A phenylalanine near the amino terminus of the target marks one end of a largely helical binding site, where nonpolar side chains lie among charged ones. The target is a PucR C-terminal helix-turn-helix domain-containing protein from Burkholderia, possibly a single domain of it, and the binder is a 94-residue miniprotein.

Target sequence: MHRFSDIVVGECIRSHDSALDYLLSLTQELSGEQDLILTLETFFANMQRRKVTAAALGVHPNTLDHRLERIENILGAKLDHAAWIAKLEIALKLQGTGERSR

Starting binder: SKELEKIPYELIKLLKRFKKEYKDKKKAKKILKEIKNFAKKKFPEIAEKDPYLKKFFKNAEKFIEEPPEDELDAVFMAAALALDFGRFLDELAQ

The predicted pose of the binder on its target:
């Protein structure tokens, strides 16, 4: 069973093999960093609100800031840039973190 | 519902047009206006207050002002916009 979000994201990406490969590379760079993956998932689930995200994770805000900075360093990302937020949200969606694993 | 099931395909067509014009701010703005009118027509009481649709339009405006650098980034742009709208549709289907 597929959600509307799965259908429309899938249709935007399906015909672009290089886009899929790139997004897989992002999730692979975070492979084994379960705390950072959970941090990103929680961050997007809470509309990128740092205070709410830290509370949901049960960590201090400084710990969240450090984890987000680590993610940026590992990926070469900028979490204050819309283009990076887009890539990461799609990568996590395709990984099936909210629906099903791939 | 029949109407709700058709909307994802109409949205995809609009987003593909928006993506295609990522280098042309004037055309992208025109297409975004078409998407806004589409959303208002289909969801007149909800379209202006739903957080996912607010995020969608905020991000689409941002992509017009700071456009993708190449076609691959434009694909990511279109997918991210689709995700926001798709999550809104998921809420309605609950």
């Amino acid at each position: 069973m597929h959600r509307f979000s799965d259908i429309v994201v899938g249709e935007c990406i399906r015909s672009h093999d290089s886009a899929l490969d790139y997004l897989l590379s992002l999730t692979q760079e975070l492979s084994g960093e379960q705390d950072l993956i959970l941090t990103l998932e929680t961050f997007f689930a809470n509309m990128q609100r740092r205070k709410v995200t830290a509370a949901a994770l049960g960590v201090h805000p400084n710990t969240l800031d450090h984890r987000l900075e680590r993610i940026e360093n590992i990926l070469g990302a900028k979490l204050d840039h819309a283009a990076w937020i887009a890539k990461l949200e799609i990568a996590l969606k395709l990984q099936g973190t909210g629906e099903r694993s791939r | 519902s029949k109407e709700l099931e058709k909307i994802p395909y109409e949205l995809i067509k609009l987003l593909k047009r928006f993506k295609k014009e990522y280098k042309d701010k004037k055309k992208a703005k025109k297409i975004l206006k078409e998407i806004k009118n589409f959303a208002k027509k289909k969801f007149p009481e909800i379209a202006e207050k739903d957080p996912y649709l607010k995020k969608f339009f905020k991000n689409a405006e941002k992509f017009i002002e700071e456009p993708p650098e190449d076609e691959l980034d434009a694909v990511f742009m279109a997918a991210a916009l689709a995700l926001d709208f798709g999550r809104f549709l998921d809420e309605l289907a609950q």

All structures and outcomes here are computed, and none has been confirmed by experiment.

At the start, binder helix 4 supplies most of the interface. Its Phe76 rests against target Ala19, Tyr22, Leu23 and Lys87, its Ala79, Ala80 and Leu83 meet target Ile90, and its Asp90 hydrogen-bonds to target Phe4 and Ser5. Each candidate is made from the current lead, initially this design, and replaces it only if the prediction improves.

## Candidate 1: Ala82Val

Ala82Val is predicted to be neutral. In helix 4, valine keeps alanine's contact with target Val8 and reaches Cys12, but binder contacts elsewhere with target Val8 and Phe4 lapse, perhaps offsetting the gain.

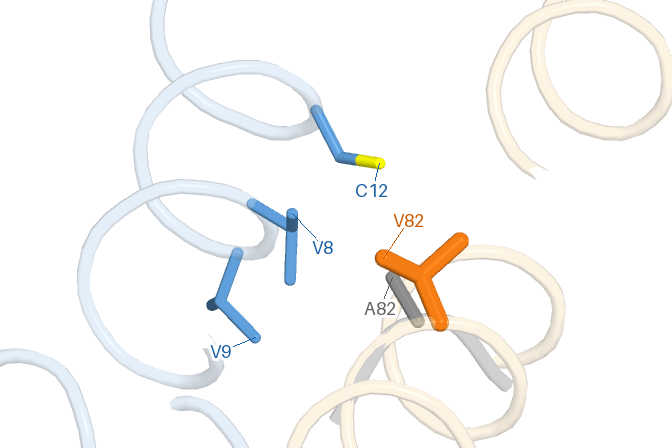
Ala82Val, with the old side chain gray, the new one orange, and target Val8, Val9 and Cys12 blue. Here and below, any dashes link polar atoms that lie close in one sampled model; a bond that most other predictions lack is treated as absent in the text.

## Candidate 2: Phe63Ile

With Phe63Ile, predicted binding is reduced. The phenylalanine in helix 3 touches target Ala82, whereas isoleucine makes no lasting contact. Its shorter, beta-branched shape may fit this position poorly.

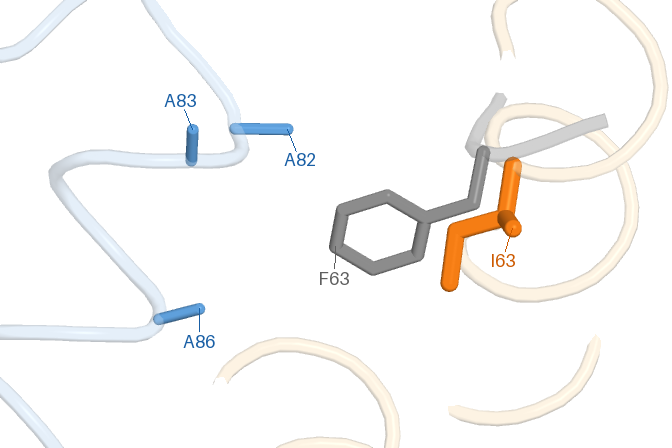
Phe63Ile beside target Ala82, Ala83 and Ala86.

## Candidate 3: Gly86Lys

Gly86Lys is computed to be strongly unfavorable. The helix 4 glycine only grazes target Phe4, Ser5 and Val8. Lysine lies against Ser5, while nearby binder residues lose contacts with target Arg3, Phe4 and Ile90, suggesting that the long, charged chain disturbs the seating of the helix.

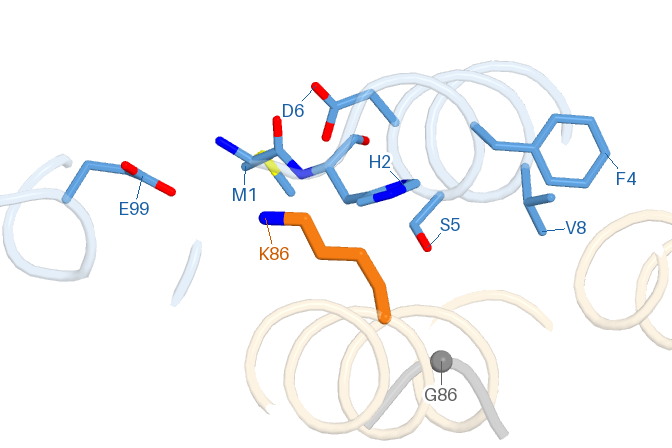
Gly86Lys among target residues including Phe4, Ser5 and Val8.

## Candidate 4: Ala82Met

Ala82Met leaves predicted binding essentially unchanged. Like valine, methionine touches target Val8 and Cys12, with the same losses elsewhere. The position appears to accept bulk without rewarding it.

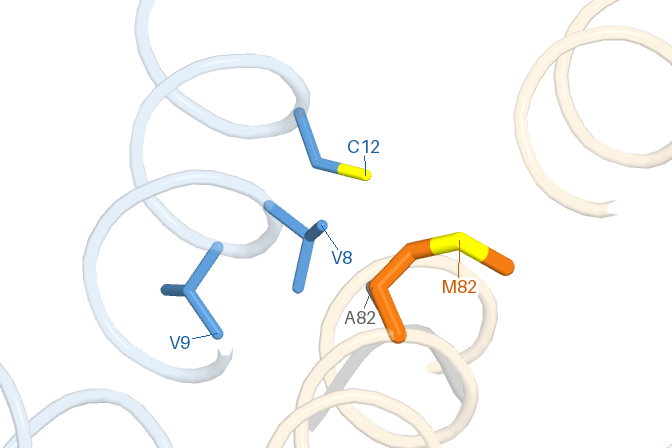
Ala82Met near target Val8, Val9 and Cys12.

## Candidate 5: Phe63Ile + Ala79Ile

Phe63Ile + Ala79Ile comes out far behind in the prediction. Position 63 again loses target Ala82. Ile79 adds target Cys12 to alanine's partners, Ile13 and Ile90, but binder Ala80 and Leu83 both lose Ile90. Because the pair fares worse than Phe63Ile alone, crowding at position 79 probably adds to the cost.

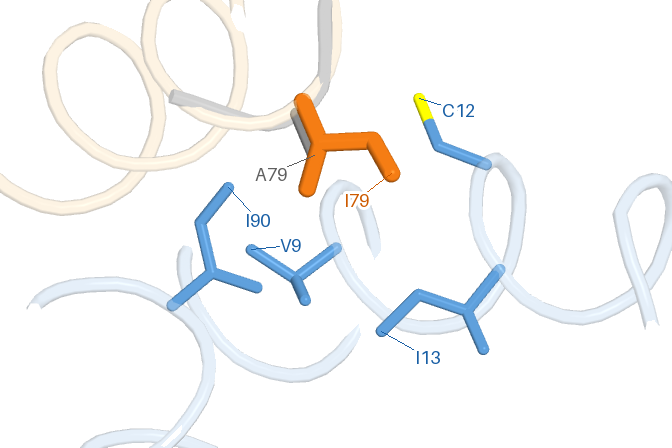
Ala79Ile with target Val9, Cys12, Ile13 and Ile90.

## Candidate 6: Gly86Asn

By the model, the Gly86Asn candidate is about as likely to bind as the current lead. Asparagine settles against target Phe4 and Ser5 and hydrogen-bonds to the Phe4 backbone, while other contacts come and go. A compact, neutral amide seems easier to accommodate here than lysine.

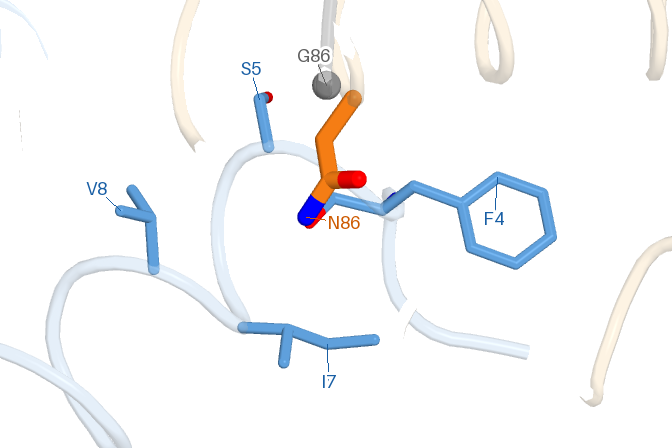
Gly86Asn beside target Phe4, Ser5, Ile7 and Val8.

## Candidate 7: Phe76Leu

Phe76Leu is predicted to be deleterious. Leucine retains target Tyr22, Leu23 and Lys87 but misses Ala19, and binder Ala80 and Leu83 part from target Ile90. Packing may therefore loosen beyond the substituted position.

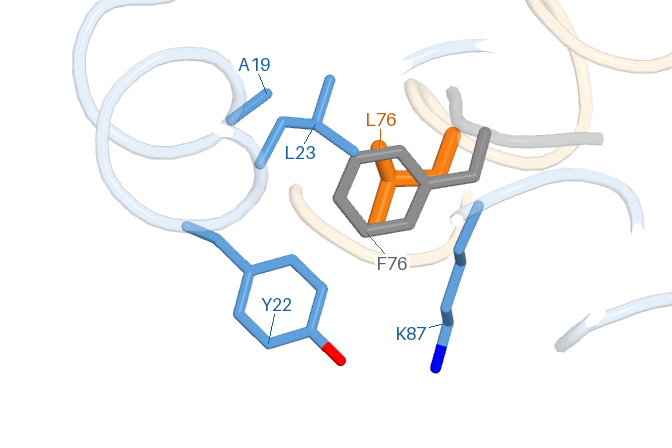
Phe76Leu with target Ala19, Tyr22, Leu23 and Lys87.

## Candidate 8: Ala79Leu

Ala79Leu makes the design less likely to bind, by the model. Leucine adds target Val9 and Cys12 to alanine's contacts, while binder Ala80 loses target Ile90. As with isoleucine, a larger side chain may touch more of the target yet prevent the helix from sitting close.

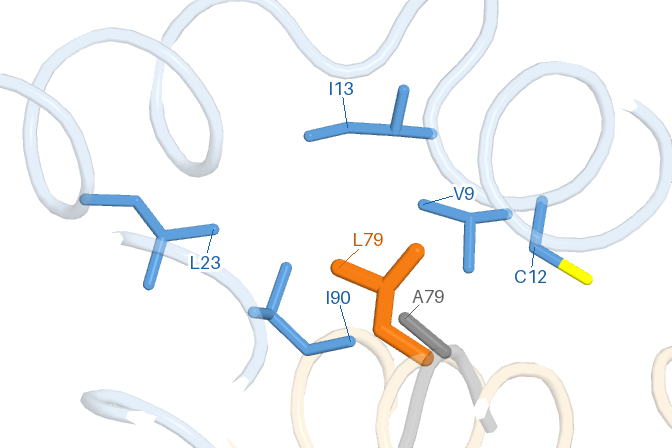
Ala79Leu among target Val9, Cys12, Ile13, Leu23 and Ile90.

## Candidate 9: Phe76Ile

Phe76Ile comes out roughly level in the prediction. Isoleucine also misses target Ala19, but it gains Ala86, and binder Leu72 reaches target Tyr22. These gains, with the packing on target Ile90 preserved, may explain why it fares better than leucine.

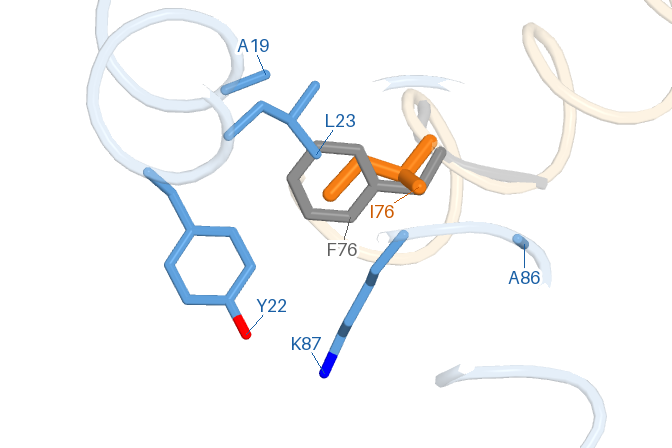
Phe76Ile with target Ala19, Tyr22, Leu23, Ala86 and Lys87.

## Candidate 10: Lys58Phe

Lys58Phe improves predicted binding, and this candidate becomes the current lead. The helix 3 lysine has no stable partner on the target, whereas phenylalanine lies against target Met47, a loop residue that binder Tyr52 now releases. Aromatic rings pair well with methionine's polarizable, sulfur-containing side chain, which plausibly explains the gain. Binder Glu66 also acquires a hydrogen bond to the backbone of target Ala82.

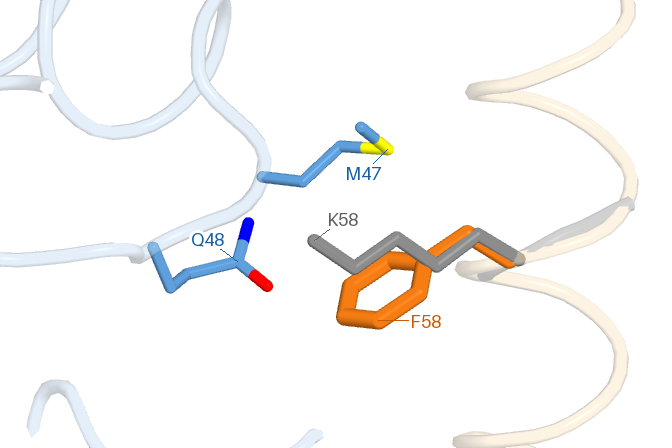
Lys58Phe near target Met47 and Gln48, with the old binder superimposed on the new pose.

## Candidate 11: Lys33Glu

Predicted binding is about the same with Lys33Glu. Neither residue at this helix 2 position engages the target, so the charge reversal probably has little to act on.

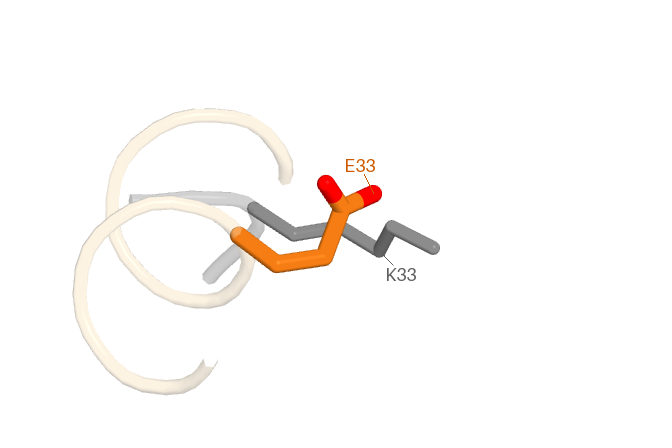
Lys33Glu, with no target residue near enough to draw.

## Candidate 12: Glu66Gln

Glu66Gln is computed to be favorable and is carried forward. This binder loop residue gives up contact with target His81, keeps its hydrogen bond to the Ala82 backbone and adds one to the Asp80 backbone. An amide can donate as well as accept hydrogen bonds, and removing a negative charge near target Asp80 may also help. Elsewhere, binder Asn59 gains a hydrogen bond to target Glu89.

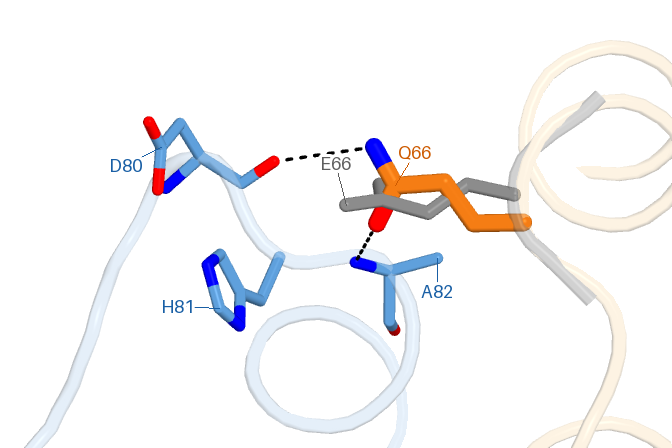
Glu66Gln beside target Asp80, His81 and Ala82.

## Candidate 13: Asp90Asn

Asp90Asn is neutral in the prediction. Asparagine loses packing against target Phe4 but preserves the hydrogen bonds to Phe4 and Ser5, suggesting that these matter more than the charge.

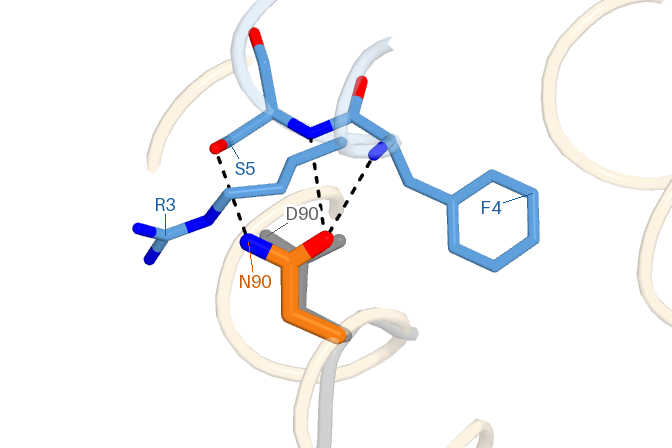
Asp90Asn with target Arg3, Phe4 and Ser5.

## Candidate 14: Lys19Met + Ala82Gly

Lys19Met + Ala82Gly comes out ahead in the prediction, and both substitutions enter the current lead. In helix 1, methionine exchanges lysine's hydrogen bond to the backbone of target Cys12 for packing against Cys12 and Ser15. Glycine only brushes target Val8 and Val9, where alanine rests in the preceding lead. The new packing may suit this weakly polar patch, but neither substitution is tested alone, so the credit cannot be assigned.

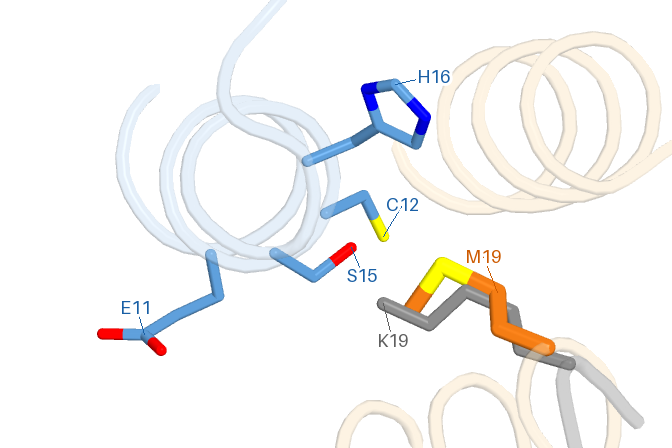
Lys19Met near target Glu11, Cys12, Ser15 and His16.

## Candidate 15: Phe63Leu

Phe63Leu has little effect on predicted binding. Leucine loses target Ala86 and scarcely reaches Ala82, so the contacts do not explain why it is tolerated. Isoleucine's earlier cost may reflect its branching or the different lead in which it is tested.

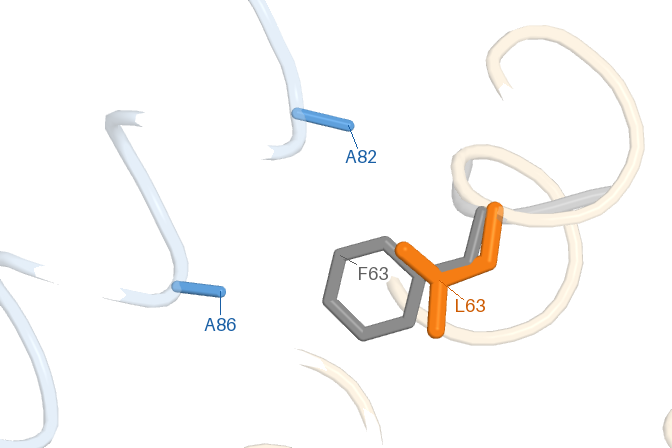
Phe63Leu beside target Ala82 and Ala86.

## Candidate 16: Asp90Tyr

Asp90Tyr is computed to be unfavorable. Tyrosine still touches target Arg3 but forfeits the hydrogen bonds to Phe4 and Ser5. Together with the asparagine result, this points to a need for a short polar side chain at the start of that target helix.

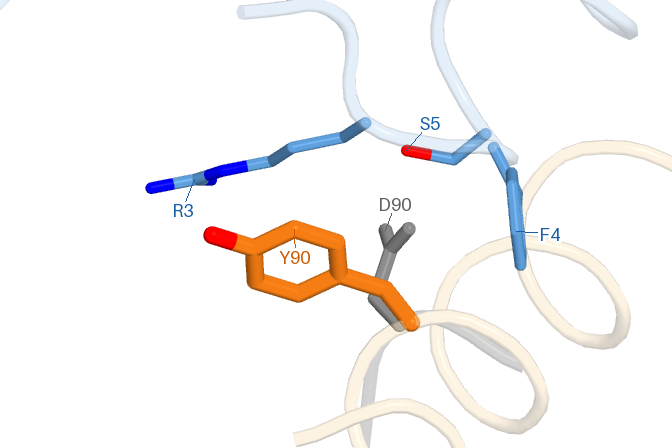
Asp90Tyr with target Arg3, Phe4 and Ser5.

## Candidate 17: Met19Ser + Leu89Ala

Met19Ser + Leu89Ala reduces predicted binding. Serine loses methionine's contacts with target Cys12 and Ser15, while alanine in helix 4 still touches target Phe4. Both substitutions remove nonpolar surface, and either could be responsible.

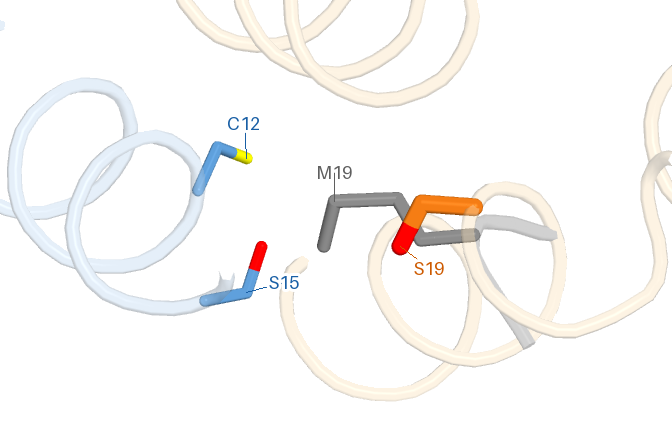
Met19Ser near target Cys12 and Ser15.

## Candidate 18: Glu5Asp + Phe58Tyr

Glu5Asp + Phe58Tyr is predicted to be neutral. Position 5, in helix 1, only skims target Phe4 before and after. Tyrosine keeps a ring against target Met47 and adds hydrogen bonds to its backbone and to Gln48. Such bonds may merely replace bonds to water.

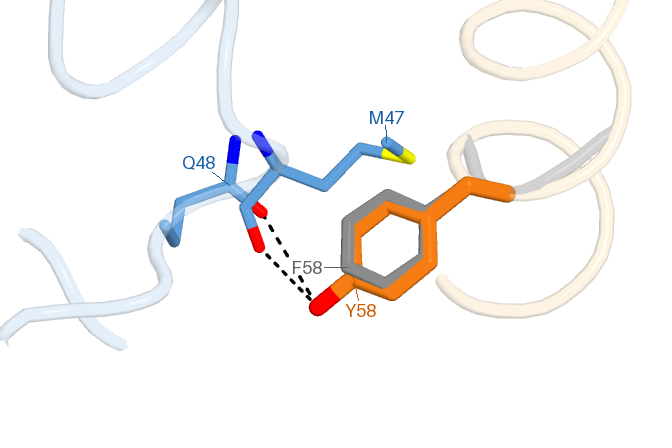
Phe58Tyr beside target Met47 and Gln48.

## Candidate 19: Glu3Lys

With Glu3Lys, predicted binding is effectively unchanged. Neither side chain at this helix 1 position makes a persistent contact with the target.

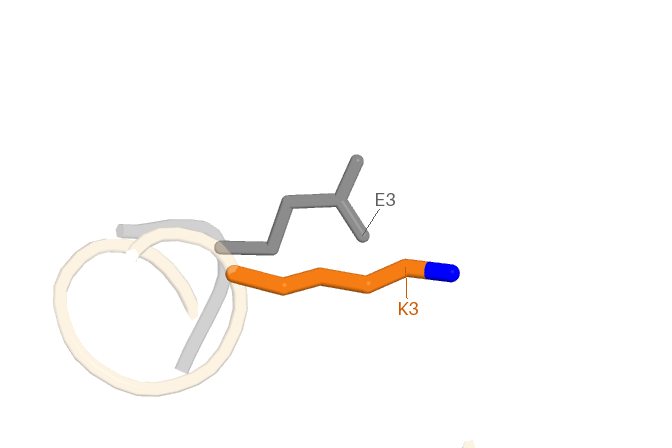
Glu3Lys, with no target residue within drawing range.

## What the predictions favor

The best design is candidate 14, which carries Lys19Met + Lys58Phe + Glu66Gln + Ala82Gly. It comes out far ahead of the start in the prediction, and its interface is modelled with confidence.

Final binder: SKELEKIPYELIKLLKRFMKEYKDKKKAKKILKEIKNFAKKKFPEIAEKDPYLKKFFFNAEKFIEQPPEDELDAVFMAAALGLDFGRFLDELAQ

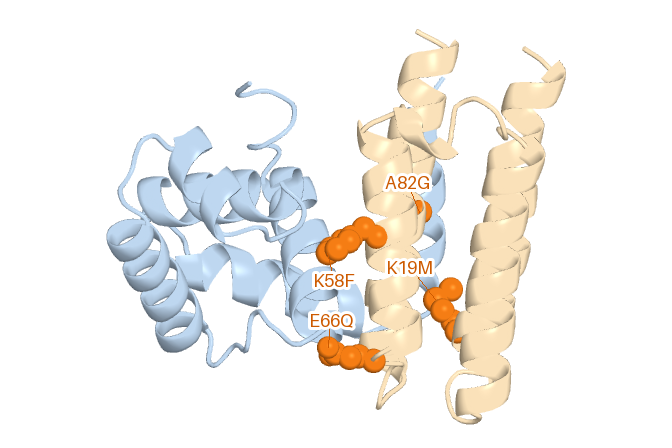
The final complex, with the target pale blue, the binder pale orange and the side chains that differ from the start shown as orange spheres.

The predictions favor a binder whose helix 4 lies close against the target's nonpolar surface. On that helix, phenylalanine or isoleucine at position 76 suits target Tyr22 and Leu23, while a small Ala79 and Leu83 cover target Ile90. Aspartate or asparagine at binder position 90 supplies the hydrogen bonds to target Phe4 and Ser5. Salt bridges from binder Lys55 and Asp73 to target Glu89 and Lys87, respectively, appear in both the starting and final designs, although no candidate tests them.

Around this core, the model prefers an aromatic ring at binder position 58 against target Met47, and glutamine at 66 against the backbone of target Asp80 and Ala82. Binder Met19 and Gly82 are favored as a pair, and position 63 accepts phenylalanine or leucine. The binder residues to avoid, by the predictions, are bulky ones at 79, isoleucine at 63, leucine at 76, lysine at 86, tyrosine at 90, and serine at 19 combined with alanine at 89.